Side-chain substitutions in a minibinder against the archaeal UPF0145 protein NP_2600A

The target is UPF0145 protein NP_2600A, from Archaea.

Target sequence: MQTVSTETVPGHETVEALGIARGNTVEARNVGRDITQSIRNITGGELKAYSELLSKARDEALSRMEADAEEMGADAVVNVRLETSKVTDGGSEVIAYGTAVRLR

Starting binder, 81 residues: SLSKKDKKLVDKVADEMQIVILEYEVKVYNGENEIESAERLVKKLRSLIKIIKKNPKLKKKEKDYEAIVKIHENELEKLKQ

Predicted starting complex, target first:
Amino acid sequence: MQTVSTETVPGHETVEALGIARGNTVEARNVGRDITQSIRNITGGELKAYSELLSKARDEALSRMEADAEEMGADAVVNVRLETSKVTDGGSEVIAYGTAVRLR
Amino acid sequence: SLSKKDKKLVDKVADEMQIVILEYEVKVYNGENEIESAERLVKKLRSLIKIIKKNPKLKKKEKDYEAIVKIHENELEKLKQ
Repeated sequence: MQTVSTETVPGHETVEALGIARGNTVEARNVGRDITQSIRNITGGELKAYSELLSKARDEALSRMEADAEEMGADAVVNVRLETSKVTDGGSEVIAYGTAVRLR
Repeated sequence: SLSKKDKKLVDKVADEMQIVILEYEVKVYNGENEIESAERLVKKLRSLIKIIKKNPKLKKKEKDYEAIVKIHENELEKLKQ
């Protein structure tokens, strides 16, 4: 599975658009809450855990979108973007979305 | 430990810090200028910390949250070099 922010995948022809792939919001909320709790409870020595949670938010958002695209039978996701939205109990979540496509 | 009122204030500041940090990550990923985005982030984080600075009982929390802001300030300085 290729994931690109561009409209096309270099070296490939897009032969079908399958729809919008989007990450699962339930899991995105859980990661967002973990980051909120990490900040709320941070002490001066826990900065590595904070940095790892930020990387996790982006990477898992992309992975959840890719899983959705794979279920659609896609070869790639193009025009990938991230978005945030506020969660009801404080903080925000990160979600990835893009166009699931088949390539030749 | 902190009173209920003080903890609620600190938690709100932490939640708002999380929101602006994740907005920054998203904007940079989506192709916005990284230096300009980091400058806006640092300014927002500093404004949020000012809320806790007004209460001397929150000095420990101020120091803890300052460490987070320093991470982003240091990354901004690296981007400018």

All structures and all effects on binding described here were computed with a structure prediction model; none was measured in a laboratory.

The first variant combined aspartate 11 to leucine with tyrosine 29 to phenylalanine, both in the binder's first helix. It was expected to reduce affinity greatly, so the working design stayed as it was. Asp11 had rested against the target's Arg40, and Tyr29 had lain over the target's Arg58, Leu62, Val80 and Leu82. The model found no reliable placement for the variant, so the two losses can't be separated. Leucine did remove a negative charge that sat beside a positive one, which may have contributed.

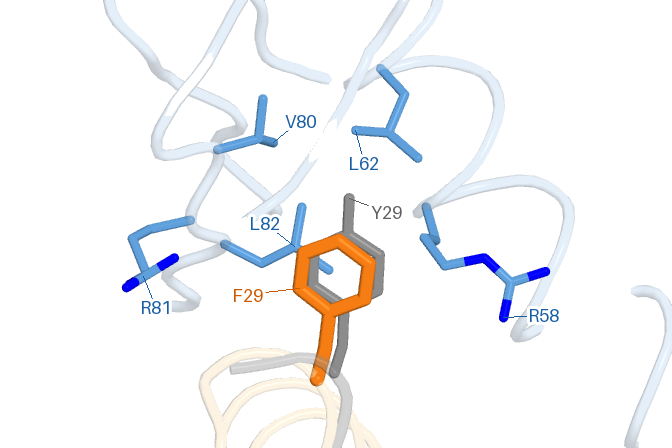
Close-up of tyrosine 29 to phenylalanine, with the old side chain in gray, the new one in orange and the target's Arg58, Leu62, Val80, Arg81 and Leu82 in blue. Each close-up shows one of several predicted models, with close polar atoms joined by dashes; a bond that most other predictions lack is treated as absent in the text.

Next came aspartate 15 to phenylalanine with glutamate 23 to lysine, also in helix 1. This pair was expected to reduce affinity by a wide margin and was dropped. Asp15 had formed a salt bridge with the target's Arg40. Phe15 lay instead against Lys86, Gly90 and Gly91 of the target, while residue 23 stayed at the edge, near Thr84, in either form. Asp11 picked up a salt bridge to Arg40, but Gln18 lost its contacts with Gly91 and Ser92. An uncharged ring could not replace the charge pairing of Asp15, which is a likely part of the problem.

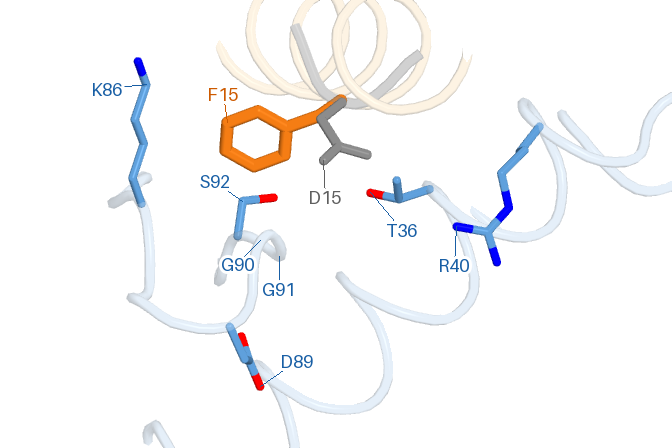
Close-up of aspartate 15 to phenylalanine, with the target's Thr36, Arg40, Lys86, Asp89, Gly90, Gly91 and Ser92.

Aspartate 11 to serine was then paired with glutamine 18 to histidine. A large reduction in affinity was expected, and neither substitution was kept. Ser11 still touched the target's Arg40. Gln18 had been a hub, hydrogen-bonding to the backbone of the target's Gly32 and Ser92 and to the side chains of Thr36 and Ser92. His18 kept only the bond to Thr36, along with contacts to Gly32, Ile35, Ile39 and Ser92. The lost hydrogen bonds probably mattered, though Ser11 may also have played a part.

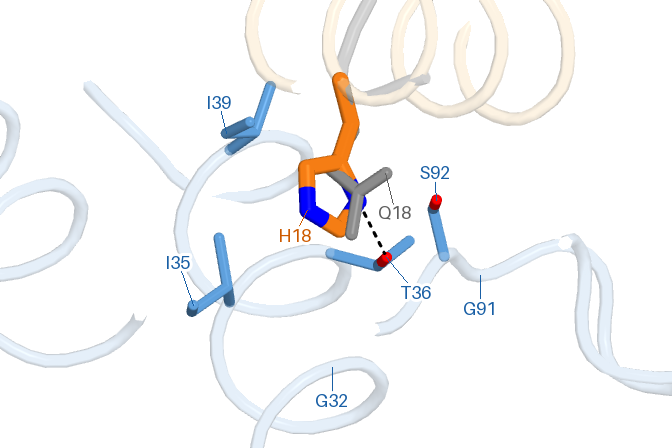
Close-up of glutamine 18 to histidine, with the target's Gly32, Ile35, Thr36, Ile39, Gly91 and Ser92.

The following variant carried valine 26 to proline in helix 1 and isoleucine 68 to leucine in helix 3. It too was expected to reduce affinity greatly, and the working design was unchanged. Val26 had sat against the target's Leu82, Glu83, Thr84 and Val94, and Ile68 against Ile39, Ile42 and Tyr50. No dependable pose emerged. Proline is a poor fit inside a helix, so it is the more obvious suspect, but the pair was not split.

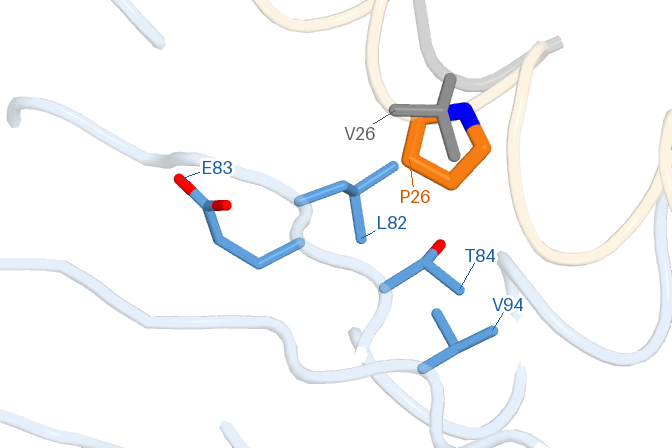
Close-up of valine 26 to proline, with the target's Leu82, Glu83, Thr84 and Val94.

Isoleucine 21 to leucine was tried with valine 26 to threonine. Affinity was expected to drop sharply, and both were discarded. Leu21 kept the target's Tyr50 but lost Leu54, while Thr26 kept Leu82 and Glu83 but lost Thr84 and Val94. Contacts of Gln18 and Ile19 with the target's Gly91 also disappeared. Threonine is close to valine in size but more polar, which may suit this greasy spot less well.

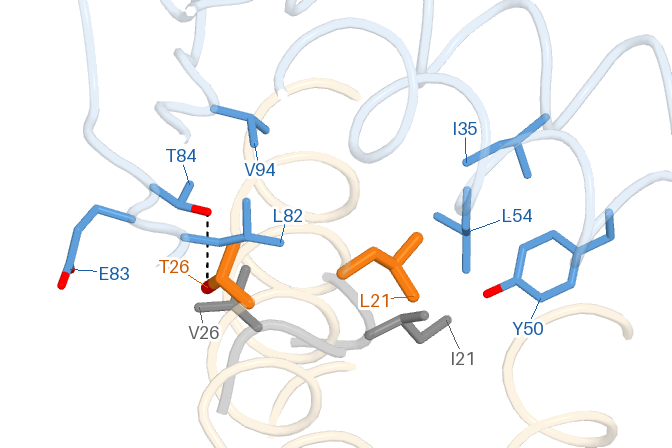
Close-up of valine 26 to threonine and isoleucine 21 to leucine, with the target's Ile35, Tyr50, Leu54, Leu82, Glu83, Thr84 and Val94.

Glutamate 23 to aspartate went together with isoleucine 71 to alanine, the latter in helix 3. The pair was expected to reduce affinity strongly and went no further. Glu23 had made little contact to begin with, and Asp23 made none that lasted. Ile71 had covered the target's Leu47 and Tyr50, whereas Ala71 reached only Leu47. Alanine offers much less hydrophobic surface, a plausible cause, although Gln18 also lost its hydrogen bond to Thr36.

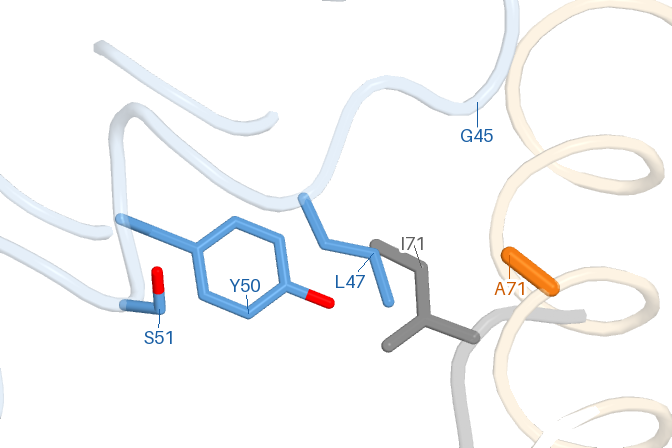
Close-up of isoleucine 71 to alanine, with the target's Gly45, Leu47, Tyr50 and Ser51.

Another variant joined aspartate 15 to leucine with tyrosine 65 to isoleucine. This was expected to reduce affinity greatly, leaving the working design in place. Asp15 supplied the salt bridge to the target's Arg40, and Tyr65, in helix 3, leaned on Ile39 and Ile42. The model gave no trustworthy arrangement for the new side chains. Leucine cannot pair with arginine's charge, but how much of the loss belongs to Ile65 is unknown.

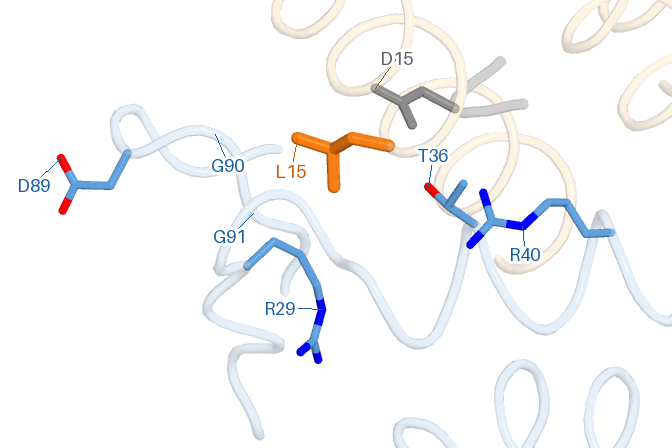
Close-up of aspartate 15 to leucine, with the target's Arg29, Thr36, Arg40, Asp89, Gly90 and Gly91.

Aspartate 15 to glutamate was then combined with glutamine 18 to serine. Affinity was expected to fall, less severely than in the variants before it, and the pair was rejected. Glu15 kept the negative charge but touched the target's Thr36 and Gly90 rather than bridging to Arg40, a bridge that Asp11 now made. Ser18 held on to its bond with Thr36 but lost those to Gly32 and Ser92. Serine is shorter than glutamine, which probably explains the narrower reach.

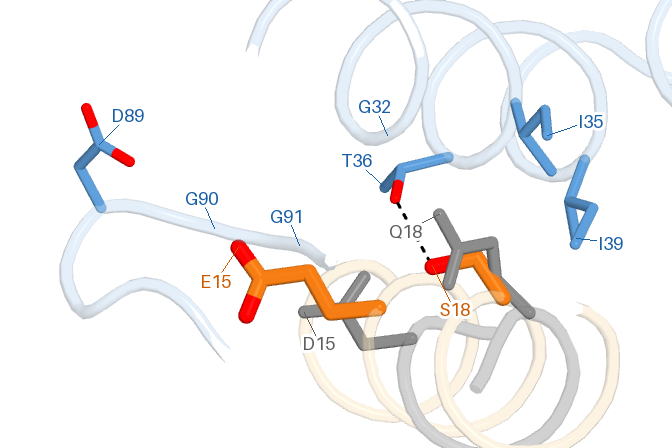
Close-up of glutamine 18 to serine and aspartate 15 to glutamate, with the target's Gly32, Ile35, Thr36, Ile39, Asp89, Gly90 and Gly91.

In helix 3, aspartate 64 to glutamate was paired with isoleucine 68 to valine. Affinity was expected to stay about the same, so the working design was retained. Glu64 still touched the target's Ile42 and Thr43 but gave up the hydrogen bond to the backbone of Gly44. Val68 kept Ile42 and Tyr50 and lost Ile39. Both changes were conservative in character, which fits the small net effect.

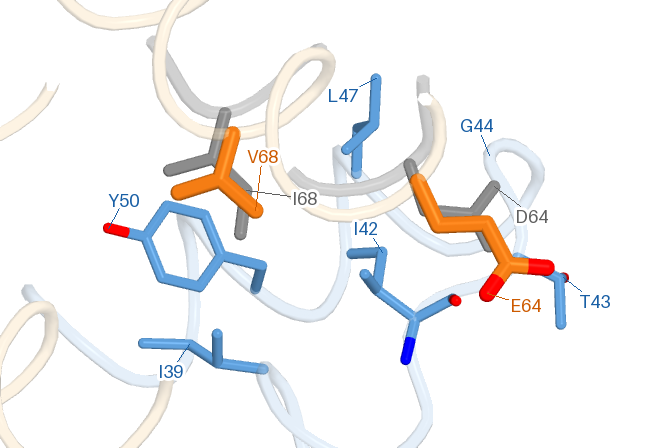
Close-up of isoleucine 68 to valine and aspartate 64 to glutamate, with the target's Ile39, Ile42, Thr43, Gly44, Leu47 and Tyr50.

Glutamate 25 to phenylalanine and tyrosine 65 to glutamine came next. The combination was expected to reduce affinity greatly and was not adopted. Phe25 gained a firmer contact with the target's Leu54, but Gln65 lost hold of Ile39 and Ile42, and the whole binder shifted on the surface. Replacing an aromatic ring with a polar chain beside two isoleucines is a reasonable explanation, though Phe25 could have driven the shift.

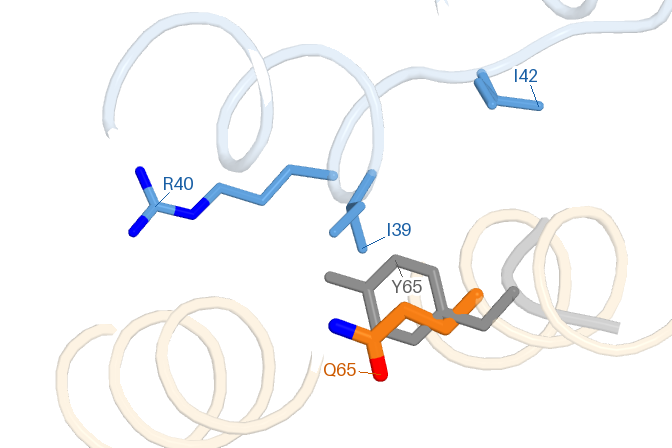
Close-up of tyrosine 65 to glutamine, with the target's Ile39, Arg40 and Ile42.

A further variant held aspartate 11 to tyrosine and isoleucine 71 to threonine. It was expected to reduce affinity, and the working design stood. Tyr11 still lay on the target's Arg40. Thr71 lost Tyr50 and kept only a marginal touch on Leu47, even though Tyr65 gained a hydrogen bond to the backbone of Ile39. Threonine's polarity may have suited the hydrophobic patch poorly, with the loss of charge at position 11 as a second candidate.

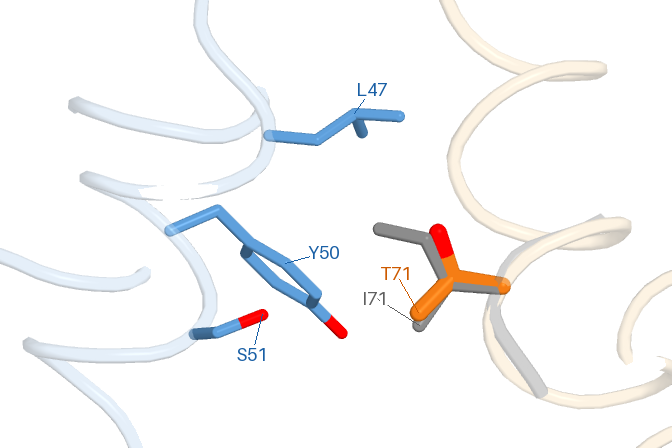
Close-up of isoleucine 71 to threonine, with the target's Leu47, Tyr50 and Ser51.

Two tyrosines were introduced in helix 1 by alanine 14 to tyrosine and asparagine 30 to tyrosine. This variant was expected to reduce affinity greatly, and neither was carried forward. Ala14 had fitted against the target's Ile39 and Arg40, while Asn30 had touched Arg81 and hydrogen-bonded to the backbone of Leu82. No credible pose was produced. Added bulk at close-packed positions is the simplest inference, without saying which tyrosine did more harm.

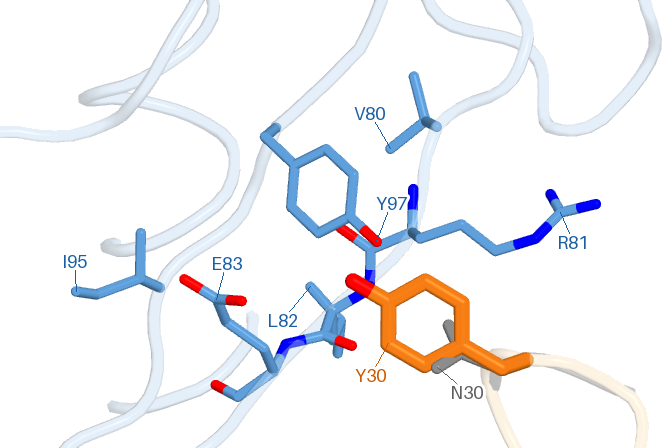
Close-up of asparagine 30 to tyrosine, the variant laid onto the earlier design's pose, with the target's Val80, Arg81, Leu82, Glu83, Ile95 and Tyr97.

Aspartate 11 to asparagine was tested with glutamine 18 to alanine. The pair was expected to reduce affinity and was set aside. Asn11 kept its contact with the target's Arg40, but Ala18 touched only Thr36, and every hydrogen bond from position 18 was gone. Alanine's side chain cannot hydrogen-bond, so this loss probably weighed in, alongside the charge removed at position 11.

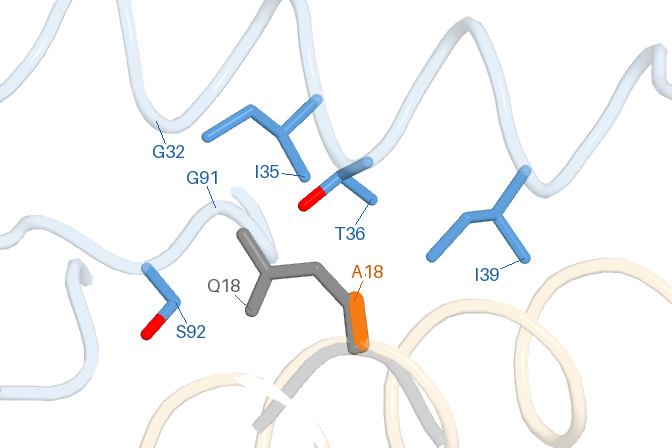
Close-up of glutamine 18 to alanine, with the target's Gly32, Ile35, Thr36, Ile39, Gly91 and Ser92.

Helix 3 was changed again with aspartate 64 to serine and isoleucine 71 to valine. This variant was expected to enhance affinity, and both substitutions entered the working design. Ser64 exchanged the hydrogen bond to the backbone of the target's Gly44 for one to the backbone of Ile42. Val71 kept Leu47 but not Tyr50, and Tyr65 gained Arg40. Contacts were traded rather than simply added, so they don't fully explain the gain; valine at least stayed hydrophobic.

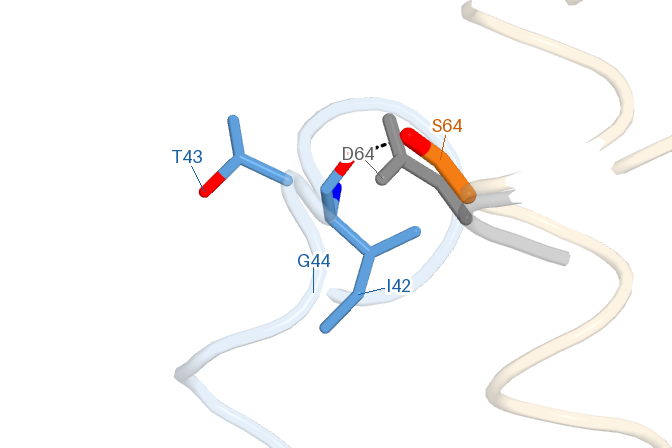
Close-up of aspartate 64 to serine, with the target's Ile42, Thr43 and Gly44.

On that background, tyrosine 29 to tryptophan was joined by serine 64 to glutamine. Affinity was expected to be enhanced once more, and the working design took on both. Trp29 lay over the target's Arg58, Val80, Arg81 and Leu82, giving up Leu62. Gln64 lost the bond to the backbone of Ile42 but touched Ile42 and Thr43. Tryptophan's larger aromatic surface may have helped, though the share due to Gln64 is unresolved.

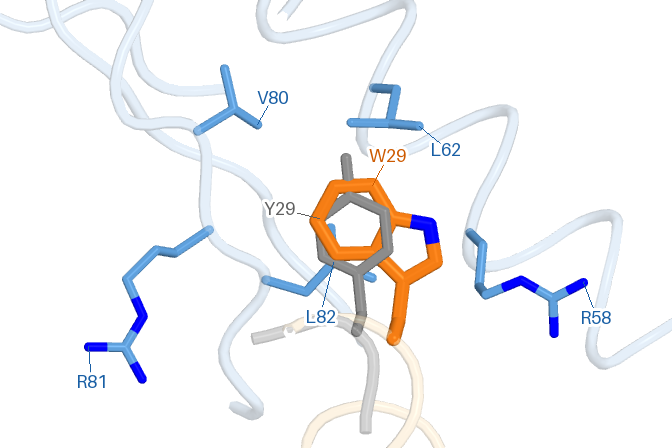
Close-up of tyrosine 29 to tryptophan, with the target's Arg58, Leu62, Val80, Arg81 and Leu82.

Lysine 61 to tryptophan and histidine 72 to tryptophan then put two large rings on helix 3. The variant was expected to reduce affinity greatly, and the working design was kept. Lys61 had hydrogen-bonded to the backbone of the target's Arg40, and His72 to the side chain of Tyr50. The model could not place the variant convincingly. Both sites had relied on polar side chains, and exchanging these for bulk probably cost more than it gave.

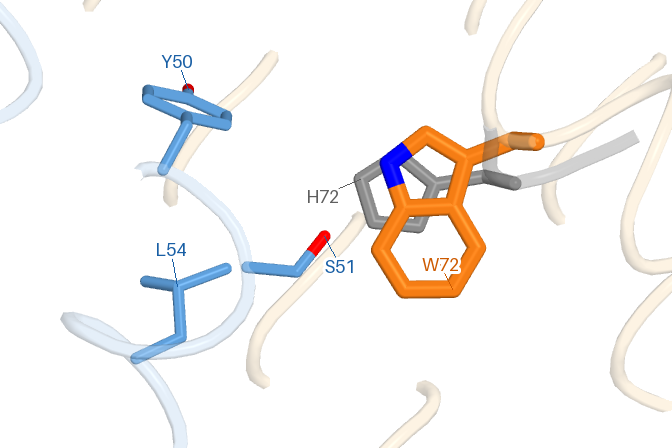
Close-up of histidine 72 to tryptophan, with the target's Tyr50, Ser51 and Leu54.

Asparagine 30 to serine was combined with glutamate 32 to lysine, the second in the loop after helix 1. A large reduction in affinity was expected, and both were dropped. Asn30 had bonded to the backbone of the target's Leu82, and Glu32 had skimmed Arg81. Again there was no reliable pose. Lysine placed a positive charge near the target's arginine, a possible source of repulsion, but Ser30 could equally be responsible.

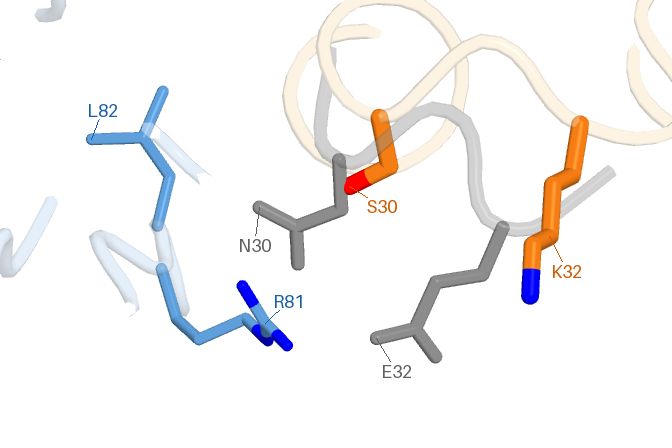
Close-up of asparagine 30 to serine and glutamate 32 to lysine, with the target's Arg81 and Leu82.

Leucine 22 to tyrosine was paired with lysine 61 to glutamate. The result was expected to reduce affinity greatly, and the working design did not change. Tyr22 kept the target's Ser92, Glu93 and Val94 and added Gly32, Ile35 and Ala57, with a hydrogen bond to the backbone of Gly32. Gln18 lost its own bond to that backbone, and Glu61 made no lasting contact where Lys61 had bonded to the backbone of Arg40. The richer contacts of Tyr22 don't explain the poor result; the reversed charge at position 61 might.

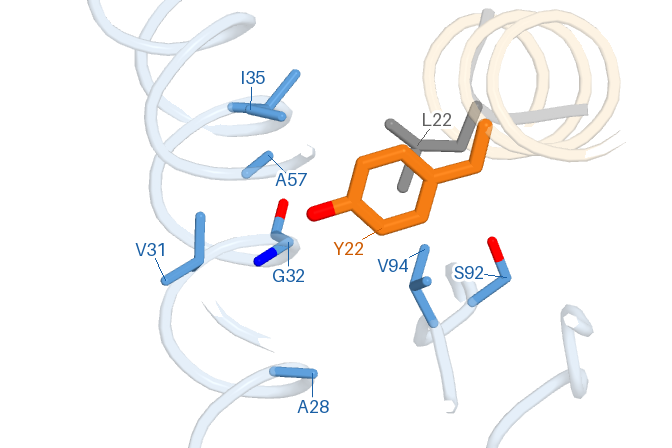
Close-up of leucine 22 to tyrosine, with the target's Ala28, Val31, Gly32, Ile35, Ala57, Ser92 and Val94.

Isoleucine 19 to glutamate was tried with histidine 72 to glycine. This was expected to reduce affinity greatly, and neither was retained. Glu19 formed a salt bridge with the target's Lys86 but left Gly91, while Gly72 lost the contact and hydrogen bond to Tyr50. The binder also shifted, and Ala14 came away from Arg40. Glycine has no side chain to replace histidine's, so the new salt bridge may simply not have made up for what was lost.

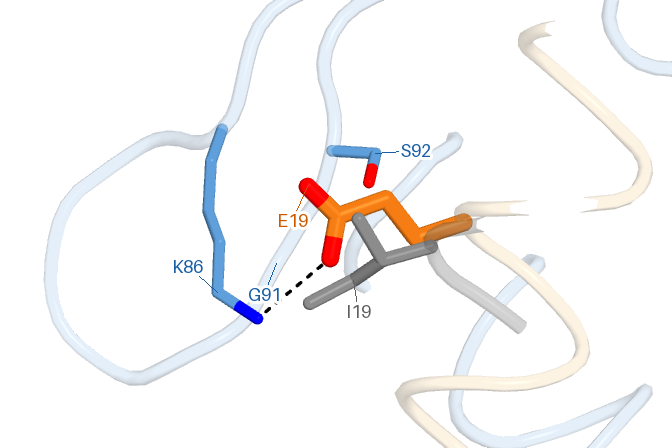
Close-up of isoleucine 19 to glutamate, with the target's Lys86, Gly91 and Ser92.

The best design overall was therefore the one carrying tryptophan 29, glutamine 64 and valine 71, which was expected to enhance affinity relative to the start.

Best design: SLSKKDKKLVDKVADEMQIVILEYEVKVWNGENEIESAERLVKKLRSLIKIIKKNPKLKKKEKQYEAIVKVHENELEKLKQ

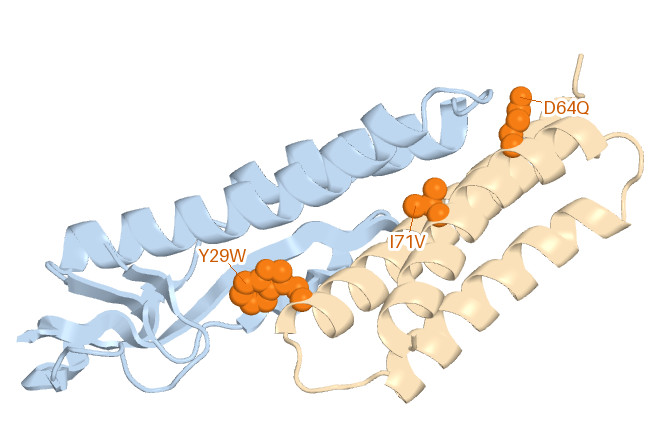
The whole final complex, with the target in pale blue, the binder in pale orange and the side chains that differ from the start as orange spheres.

Taken together, the predictions favored a binder that reads this target with two helices. On helix 1, they favored aspartate at positions 11 and 15, facing the target's Arg40; every replacement tried at either site came in a losing pair, including glutamate at 15. Position 18 appeared to want glutamine, since histidine, serine and alanine all gave up hydrogen bonds. Position 26 favored valine over threonine or proline, and position 29 a broad aromatic, with tryptophan the best seen. Asparagine suited position 30, where it bonds to the backbone of Leu82.

On helix 3, lysine 61 and histidine 72 looked worth keeping for their hydrogen bonds, and tyrosine 65 for its cover over Ile39 and Ile42. Position 68 favored isoleucine, with valine apparently tolerated. Position 71 seemed to need a mid-sized hydrophobic: valine was in a winning pair, while alanine and threonine were in losing ones. Position 64 was the most forgiving, accepting glutamate without clear cost and serine or glutamine in improved designs.

The predictions advise against proline within helix 1, extra bulk at alanine 14, and loss of polar groups that meet the target's backbone. Because substitutions were always made in pairs, each of these lessons is a likely reading rather than an isolated effect.